# Antibody Fv variants against a bacterial adenine-specific DNA-methyltransferase

Target sequence: MKHSFARKLRREQTDVERKLWYALRDRRFQGFKFRRQQPVGTYIVDFVCFDAKLIIELDGGQHGDDAHLVYDGARSERLKADGFRVLRFWNYEVIENFDGVLEGIERVLPQTCKT

Starting Fv: VH: EVQLVESGGGLVQPGGSLRLSCAASGFTLEHNNMNWVRQAPGKGLEWVGEIEQKQFGSTTHYAESVKGRFTISRDDSKNSLYLQMNSLKTEDTAVYYCARLNRNDGDYVSVGSKFDPWGQGTTVTVSS VL: DIVMTQTPLSLSVTPGQPASISCKSSQSLVTSNGFQQLNWVLQKPGQSPQRLIYEAKYRSSGVPDRFSGSGSGTDFTLKISRVEAEDVGVYYCMQLLGLPTFGQGTKLEIK

Co-folded model of the target and the binder:
Amino acid sequence: MKHSFARKLRREQTDVERKLWYALRDRRFQGFKFRRQQPVGTYIVDFVCFDAKLIIELDGGQHGDDAHLVYDGARSERLKADGFRVLRFWNYEVIENFDGVLEGIERVLPQTCKT
Amino acid sequence: EVQLVESGGGLVQPGGSLRLSCAASGFTLEHNNMNWVRQAPGKGLEWVGEIEQKQFGSTTHYAESVKGRFTISRDDSKNSLYLQMNSLKTEDTAVYYCARLNRNDGDYVSVGSKFDPWGQGTTVTVSS
Amino acid sequence: DIVMTQTPLSLSVTPGQPASISCKSSQSLVTSNGFQQLNWVLQKPGQSPQRLIYEAKYRSSGVPDRFSGSGSGTDFTLKISRVEAEDVGVYYCMQLLGLPTFGQGTKLEIK
Repeated sequence: MKHSFARKLRREQTDVERKLWYALRDRRFQGFKFRRQQPVGTYIVDFVCFDAKLIIELDGGQHGDDAHLVYDGARSERLKADGFRVLRFWNYEVIENFDGVLEGIERVLPQTCKT
Repeated sequence: EVQLVESGGGLVQPGGSLRLSCAASGFTLEHNNMNWVRQAPGKGLEWVGEIEQKQFGSTTHYAESVKGRFTISRDDSKNSLYLQMNSLKTEDTAVYYCARLNRNDGDYVSVGSKFDPWGQGTTVTVSS
Repeated sequence: DIVMTQTPLSLSVTPGQPASISCKSSQSLVTSNGFQQLNWVLQKPGQSPQRLIYEAKYRSSGVPDRFSGSGSGTDFTLKISRVEAEDVGVYYCMQLLGLPTFGQGTKLEIK
């Protein structure tokens, strides 16, 4: 179920997931290594950077459709208990506010110096 | 390019009514919390009210100074925000701005707490 | 209501010199995620407000790095390391934790 399932899900990812992946792949985002459709504990997460302990999840397969608002809060709490920070974005945020999504990710990644 | 354009301002007598419009482009209004903010001549900014995202029930909130007189609404098909102002007072004289507010609320506000963009404003003058 | 207090209310600065604006809130603006619910905006003469800083310290795209925000909890500061003529206007802090409230504004002028 691990790698073959994760590989299949990657091939079937939405255009929204592909858009964000293009910005994160190959260490393009500040040199951090992101992986997509990755098993973490008992869950398969949309994106993860293990070095930063950061998980990114995209929600709403139908951009703001009320039928897809429900999410498993226990999943988020379990991943946080395992030491990950979880960022969630609506699919319409990736489409309509992509710069804001990237800024949101950047602000939680480790930085070397601020002064 | 995201943009907000207000219209509908003008001169009105005390006790009168006026309806302001705010047209959005480059983003979907119903996915965002939308706000009205006003600025009296020579004064600072004053929050007027908010309409929440459709997925949160489009709940409205108002400053105490306008509660019961002003009504915020949204027309999703026109991507437009409205402020209906009734029983206007001279104290309501101001430039009125619409603005998008993103809040850090619950699990889904990961873009950060941001108050932008702002429209160019529309002037309302209430005088006899 | 969360009260926002700015000081000073007016600044007159020689070009190239630093400027500092203080903003104090009547209660802590931090959420459980550790982010400060504070924006800084600039309103240039004859213009609408534009956001400079969000969550106390993060610059908006296109904002020069001479602008910096700092602080946490109830005490926040906006600094301009080298004031330029284009920086004139009124600076507002605002809290976004509850229903939005604004500081009184700080007018920045060039000497």

The site on the methyltransferase centres on a strand running from Arg85 to Trp90, with Asp59 nearby. Surrounding helices contribute Ser76, Lys80, Tyr92, Glu96, Glu103 and Arg107, among others. Binder residues are marked VH or VL, and numbering is sequential along each chain.

All structures and binding outcomes here are computed predictions, with no experiments behind them. Each mutant is made from and compared with the baseline, the best design up to that point.

## 1. VH Glu52→Lys + VH Gly112→Gln + VL Glu55→Lys

VH Glu52 has no steady target contact, VH Gly112 grazes target Arg107, and VL Glu55 forms a salt bridge with that arginine. Together, the substitutions are expected to strengthen the complex, and the mutant becomes the baseline.

Neither lysine holds a contact, and VH Gln112 only brushes target Asn97, but the pose shifts. VH Asp107 gains a salt bridge with target Arg88, VH Val109 settles against Phe89, and VH Gln55 trades its hydrogen bond to Tyr92 for packing. VH Ser110 lets go of target Phe89 and Arg107. A better fit along the strand may explain the gain, though no single substitution can be credited.

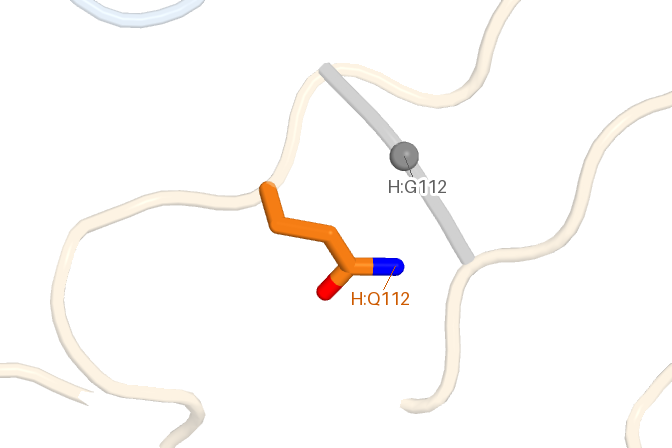
VH Gly112→Gln, with the old binder laid onto the new pose, the old side chain gray and the new one orange; target residues, blue in close-ups, are too distant to draw here. Throughout, dashed lines are the polar contacts of just the one model drawn; a bond that most other predictions lack is treated as absent in the text.

## 2. VH Gln55→Leu + VH Asp107→Glu + VH Val109→Ile

VH Gln55 rests against target Gly61, Trp90 and Tyr92. VH Asp107 forms salt bridges with Lys80 and Arg88 and hydrogen bonds with Tyr71 and Ser76, while VH Val109 touches Leu87 and Phe89. Both also pair with the backbone of target Arg88.

This variant is predicted to bind much worse. It cannot be placed reliably on the target. Longer side chains at VH 107 and 109 might disturb the backbone pairing despite their similar chemistry, but the three effects are not separated.

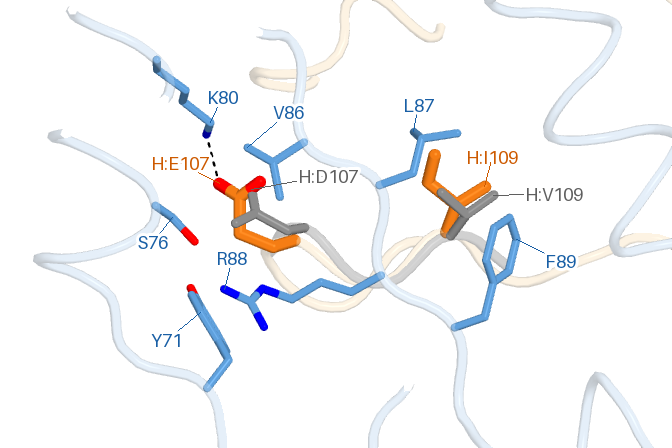
VH Asp107→Glu + VH Val109→Ile, with target Tyr71, Ser76, Lys80 and Val86 to Phe89.

## 3. VL Ser32→Ile

VL Ser32, in CDR-L1, hydrogen-bonds to target Lys80. In terms of predicted binding, the substitution is a large step backward from the baseline. No dependable pose emerges. Isoleucine lacks the hydroxyl and probably puts hydrophobic bulk beside a charged group.

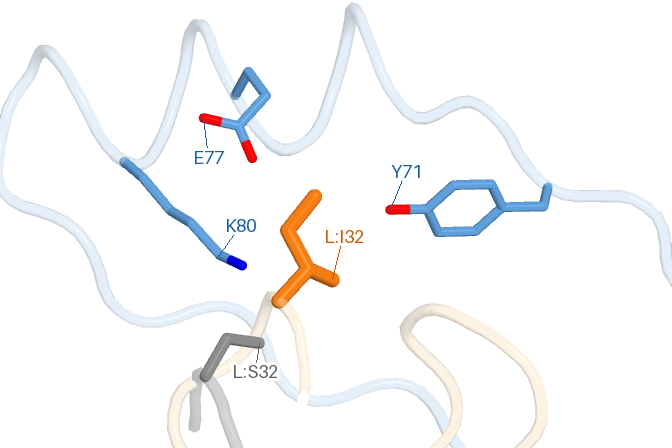
VL Ser32→Ile, with target Tyr71, Glu77 and Lys80.

## 4. VH Thr28→Ala + VH Phe56→Met + VH Tyr108→Asn

VH Thr28 hydrogen-bonds to target Glu96, and VH Phe56 lies against Trp90. VH Tyr108 hydrogen-bonds to target Asp59 and nestles among Asp59, Tyr71, Arg88 and Trp90.

Judged against the baseline, the combination confers greatly diminished predicted binding. Its position on the target is uncertain. Losing two aromatic rings around Trp90 is a plausible cause, although the threonine may matter too.

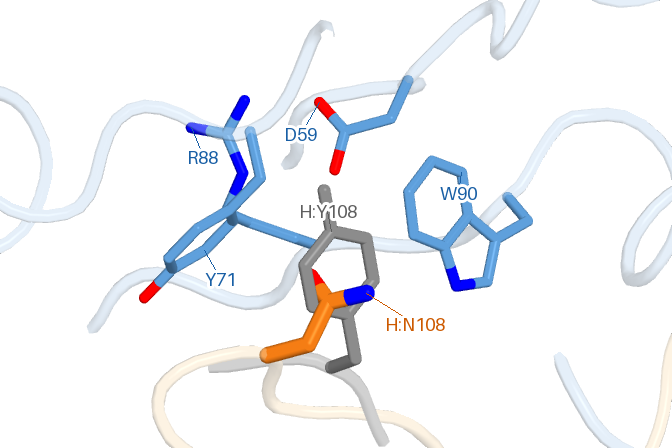
VH Tyr108→Asn, with target Asp59, Tyr71, Arg88 and Trp90.

## 5. VH Tyr108→Val

Only the CDR-H3 tyrosine touching target Asp59, Tyr71, Arg88 and Trp90 changes here. Relative to the baseline, valine seems in the model to strongly disfavor complex formation. No trustworthy pose is found. Valine is probably too short to fill the ring's place, and it has no hydroxyl to offer Asp59.

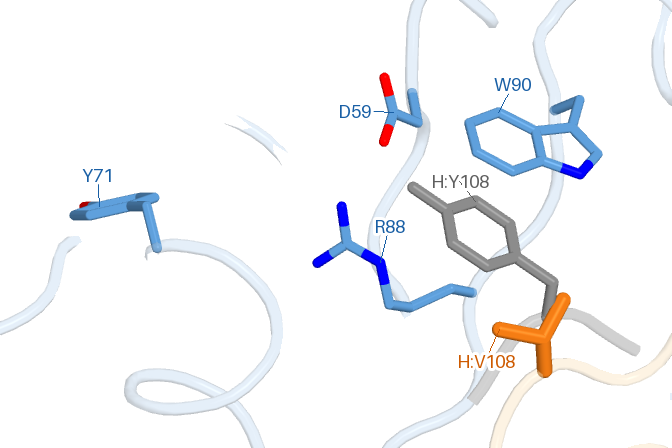
VH Tyr108→Val, with target Asp59, Tyr71, Arg88 and Trp90.

## 6. VH Gly57→Asn

VH Gly57, in CDR-H2, has no lasting target contact. The substitution is expected to leave the complex about as stable, and it is not kept. The asparagine just skims target Gly64, suggesting that this edge has room for it but offers little in return.

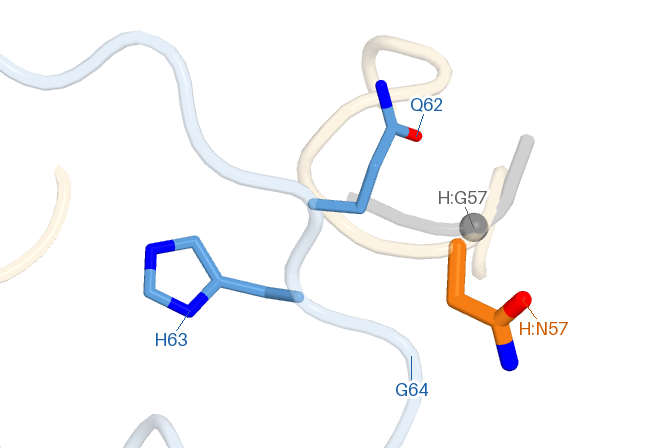
VH Gly57→Asn, with target Gln62, His63 and Gly64.

## 7. VH Lys114→Arg

VH Lys114, in CDR-H3, lightly touches target Glu103 in this baseline. The arginine variant is predicted to bind the target less well. It keeps the positive charge but holds no steady contact, so the broad guanidinium group may be a poorer fit than lysine's compact amine.

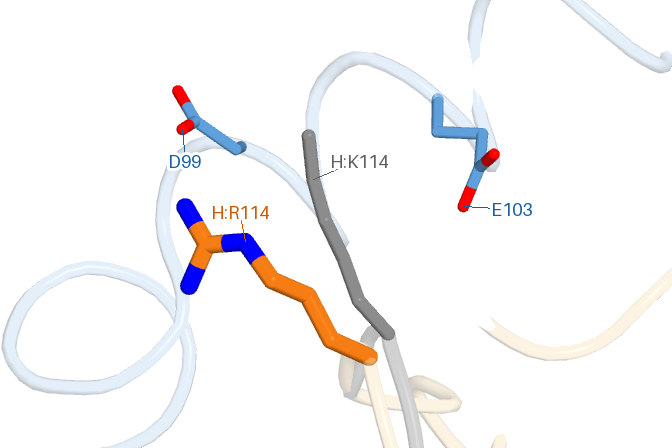
VH Lys114→Arg, with target Asp99 and Glu103.

## 8. VH Thr28→Arg + VH Tyr108→Arg + VL Tyr54→Ile

All three original residues make hydrogen bonds to the target: VH Thr28 to Glu96, the closely packed VH Tyr108 to Asp59, and framework residue VL Tyr54 to Arg107.

For computed binding, this mutant is a major step back from the baseline. Its docking is unresolved. The result agrees with the earlier losses of VH Tyr108, though the other substitutions may contribute.

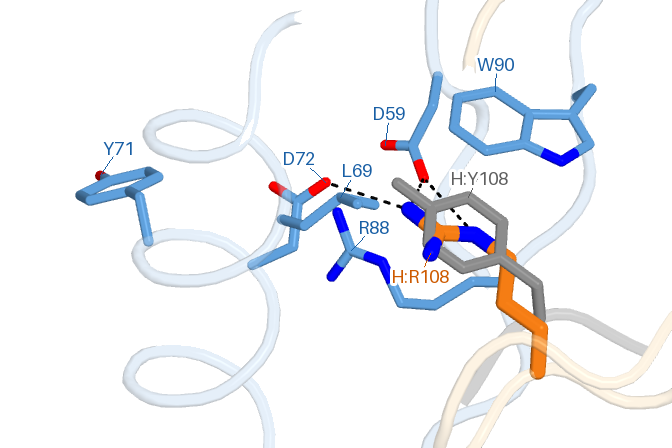
VH Tyr108→Arg, with target Asp59, Leu69, Tyr71, Asp72, Arg88 and Trp90.

## 9. VH Asp107→Arg + VH Tyr108→Arg + VL Tyr58→Pro

VH Asp107 pairs with target Lys80 and Arg88, VH Tyr108 sits between Asp59, Tyr71, Arg88 and Trp90, and VL Tyr58 leans on target Arg107.

Against the baseline, these substitutions are predicted to confer far weaker binding. The model settles on no reliable arrangement. Two arginines near target Lys80 and Arg88 could turn attraction into repulsion, and two packing rings are removed as well.

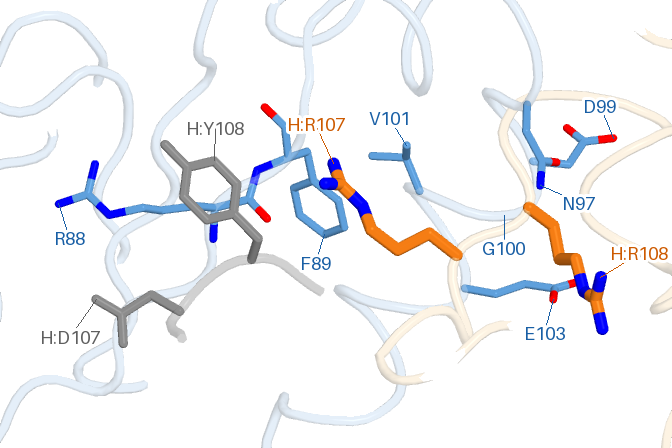
VH Asp107→Arg + VH Tyr108→Arg laid onto the baseline pose, with target residues including Arg88, Phe89, Asn97 and Glu103.

## 10. VH His31→Phe

VH His31, in CDR-H1, packs against target Tyr92, makes a backbone hydrogen bond to it, and hydrogen-bonds to Glu96. Relative to the baseline, phenylalanine appears to sharply disfavor the modelled complex. The new contacts cannot be assigned. Phenylalanine keeps a ring but lacks histidine's nitrogens, which suggests that the bond to Glu96 matters.

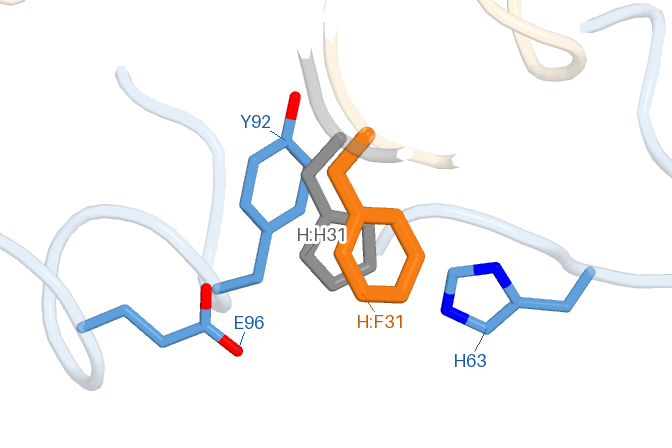
VH His31→Phe, with target His63, Tyr92 and Glu96.

## 11. VH Gln55→Pro

VH Gln55, in CDR-H2, lies against target Gly61, Trp90 and Tyr92. Proline is expected to strengthen the complex, and it joins the baseline.

It keeps the contacts with Trp90 and Tyr92. Nearby, VH His31 gains packing against target Glu96 and loses its backbone bond to Tyr92. Proline's ring often suits aromatic surfaces, and it may also steady the loop.

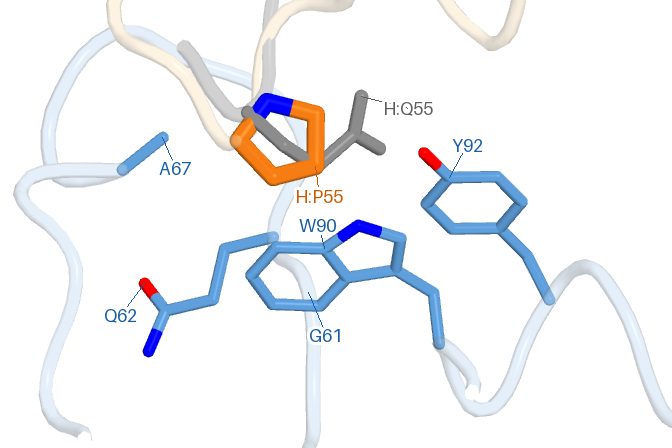
VH Gln55→Pro, with target Gly61, Gln62, Ala67, Trp90 and Tyr92.

## 12. VH Tyr108→Val

In the proline-containing baseline, VH Tyr108 touches target Leu69 as well as Asp59, Tyr71, Arg88 and Trp90. The valine variant is expected to bind far worse. As with mutant 5, no credible pose results, so the CDR-H2 change apparently cannot compensate for the missing ring and hydroxyl.

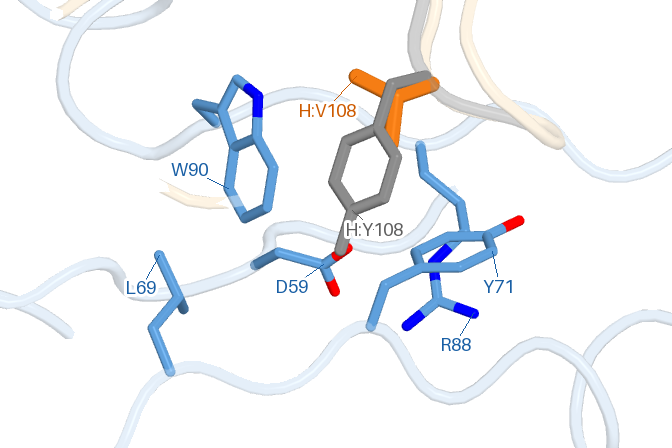
VH Tyr108→Val, with target Asp59, Leu69, Tyr71, Arg88 and Trp90.

## 13. VH Glu30→Ser

VH Glu30, in CDR-H1, makes no persistent target contact. In terms of predicted binding, serine is an improvement over the baseline, and it is carried forward.

Serine has no steady partner either, so contacts do not explain the gain. One possibility is that removing a negative charge eases this loop's approach to target Glu96.

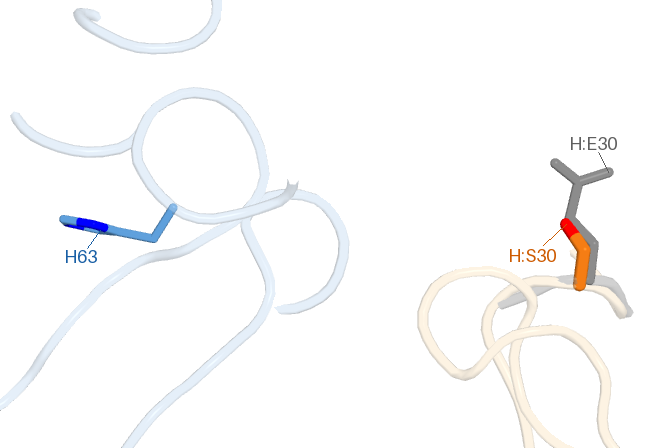
VH Glu30→Ser, with target His63.

## 14. VH His31→Met + VH Asp107→His + VH Lys114→Arg

VH His31 engages target Tyr92 and Glu96. VH Asp107 forms salt bridges with Lys80 and Arg88, and VH Lys114 now forms one with Glu103.

Judged against the baseline, the set confers much poorer computed binding. No binding mode is well supported. Losing the aspartate's charge and the hydrogen bond to Glu96 could both hurt, and VH Lys114→Arg is unfavorable alone in mutant 7.

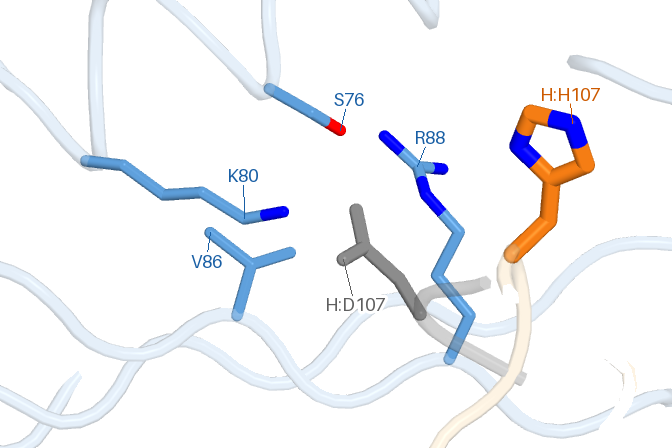
VH Asp107→His laid onto the baseline pose, with target Ser76, Lys80, Val86 and Arg88.

## 15. VH His31→Arg + VH Phe56→Glu + VH Gln112→Asn

VH His31 touches target Tyr92 and hydrogen-bonds to Glu96, VH Phe56 rests on Trp90, and VH Gln112 makes a backbone hydrogen bond to Asn97. Relative to the baseline, the substitutions are predicted to strongly disfavor complex formation.

VH Arg31 holds Tyr92 but not Glu96, and VH Glu56 sets a charged side chain against Trp90. VH Asn112 only brushes Tyr92, Glu93 and Asn97, with VH Val111 taking over the bond to Asn97. VL Asn33 loses its hydrogen bond to the target Val86 backbone. Lost polar contacts and a poorer partner for Trp90 may share the blame.

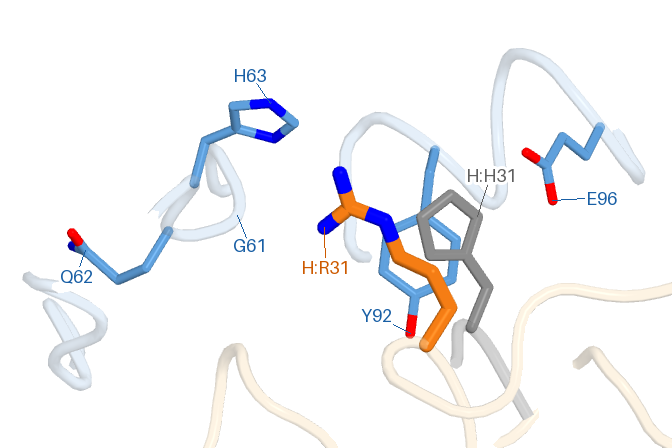
VH His31→Arg, with target Gly61, Gln62, His63, Tyr92 and Glu96.

## The resulting design

Mutant 13 is the best overall, with far better predicted binding than the start and a confidently modelled interface. It carries VH Glu30→Ser + VH Glu52→Lys + VH Gln55→Pro + VH Gly112→Gln + VL Glu55→Lys.

Final Fv: VH: EVQLVESGGGLVQPGGSLRLSCAASGFTLSHNNMNWVRQAPGKGLEWVGEIKQKPFGSTTHYAESVKGRFTISRDDSKNSLYLQMNSLKTEDTAVYYCARLNRNDGDYVSVQSKFDPWGQGTTVTVSS VL: DIVMTQTPLSLSVTPGQPASISCKSSQSLVTSNGFQQLNWVLQKPGQSPQRLIYKAKYRSSGVPDRFSGSGSGTDFTLKISRVEAEDVGVYYCMQLLGLPTFGQGTKLEIK

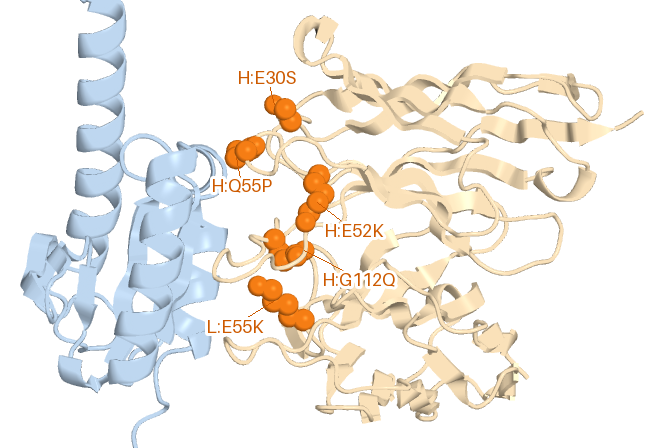
The whole final complex, with the target pale blue, the binder pale orange and side chains that differ from the start as orange spheres.

## What this target wants

The predictions favor a CDR-H3 laid along the target strand, with VH 107 and 109 hydrogen-bonded to the Arg88 backbone. VH 107 suits a short acid facing Lys80 and Arg88. VH 108 suits tyrosine, whose ring meets Arg88 and Trp90 while it hydrogen-bonds to Asp59. Compact valines at VH 109 and 111 cover Phe89.

Around target Trp90, Tyr92 and Glu96, the favored arrangement has hydrogen-bonding histidine at VH 31 and glutamine at VH 53, with nonpolar proline at VH 55 and phenylalanine at VH 56. VH Lys114 and VL Tyr54 hold target Glu103, while VL Phe35 and VL Tyr58 lie against the same helix. Away from direct contact, serine is preferred to glutamate at VH 30.

Single substitutions argue against valine at VH 108, phenylalanine at VH 31, isoleucine at VL 32 and arginine at VH 114. Lengthening the acid at VH 107, removing its charge or placing an acid at VH 56 also looks unfavorable, although those predictions come only from combined substitutions.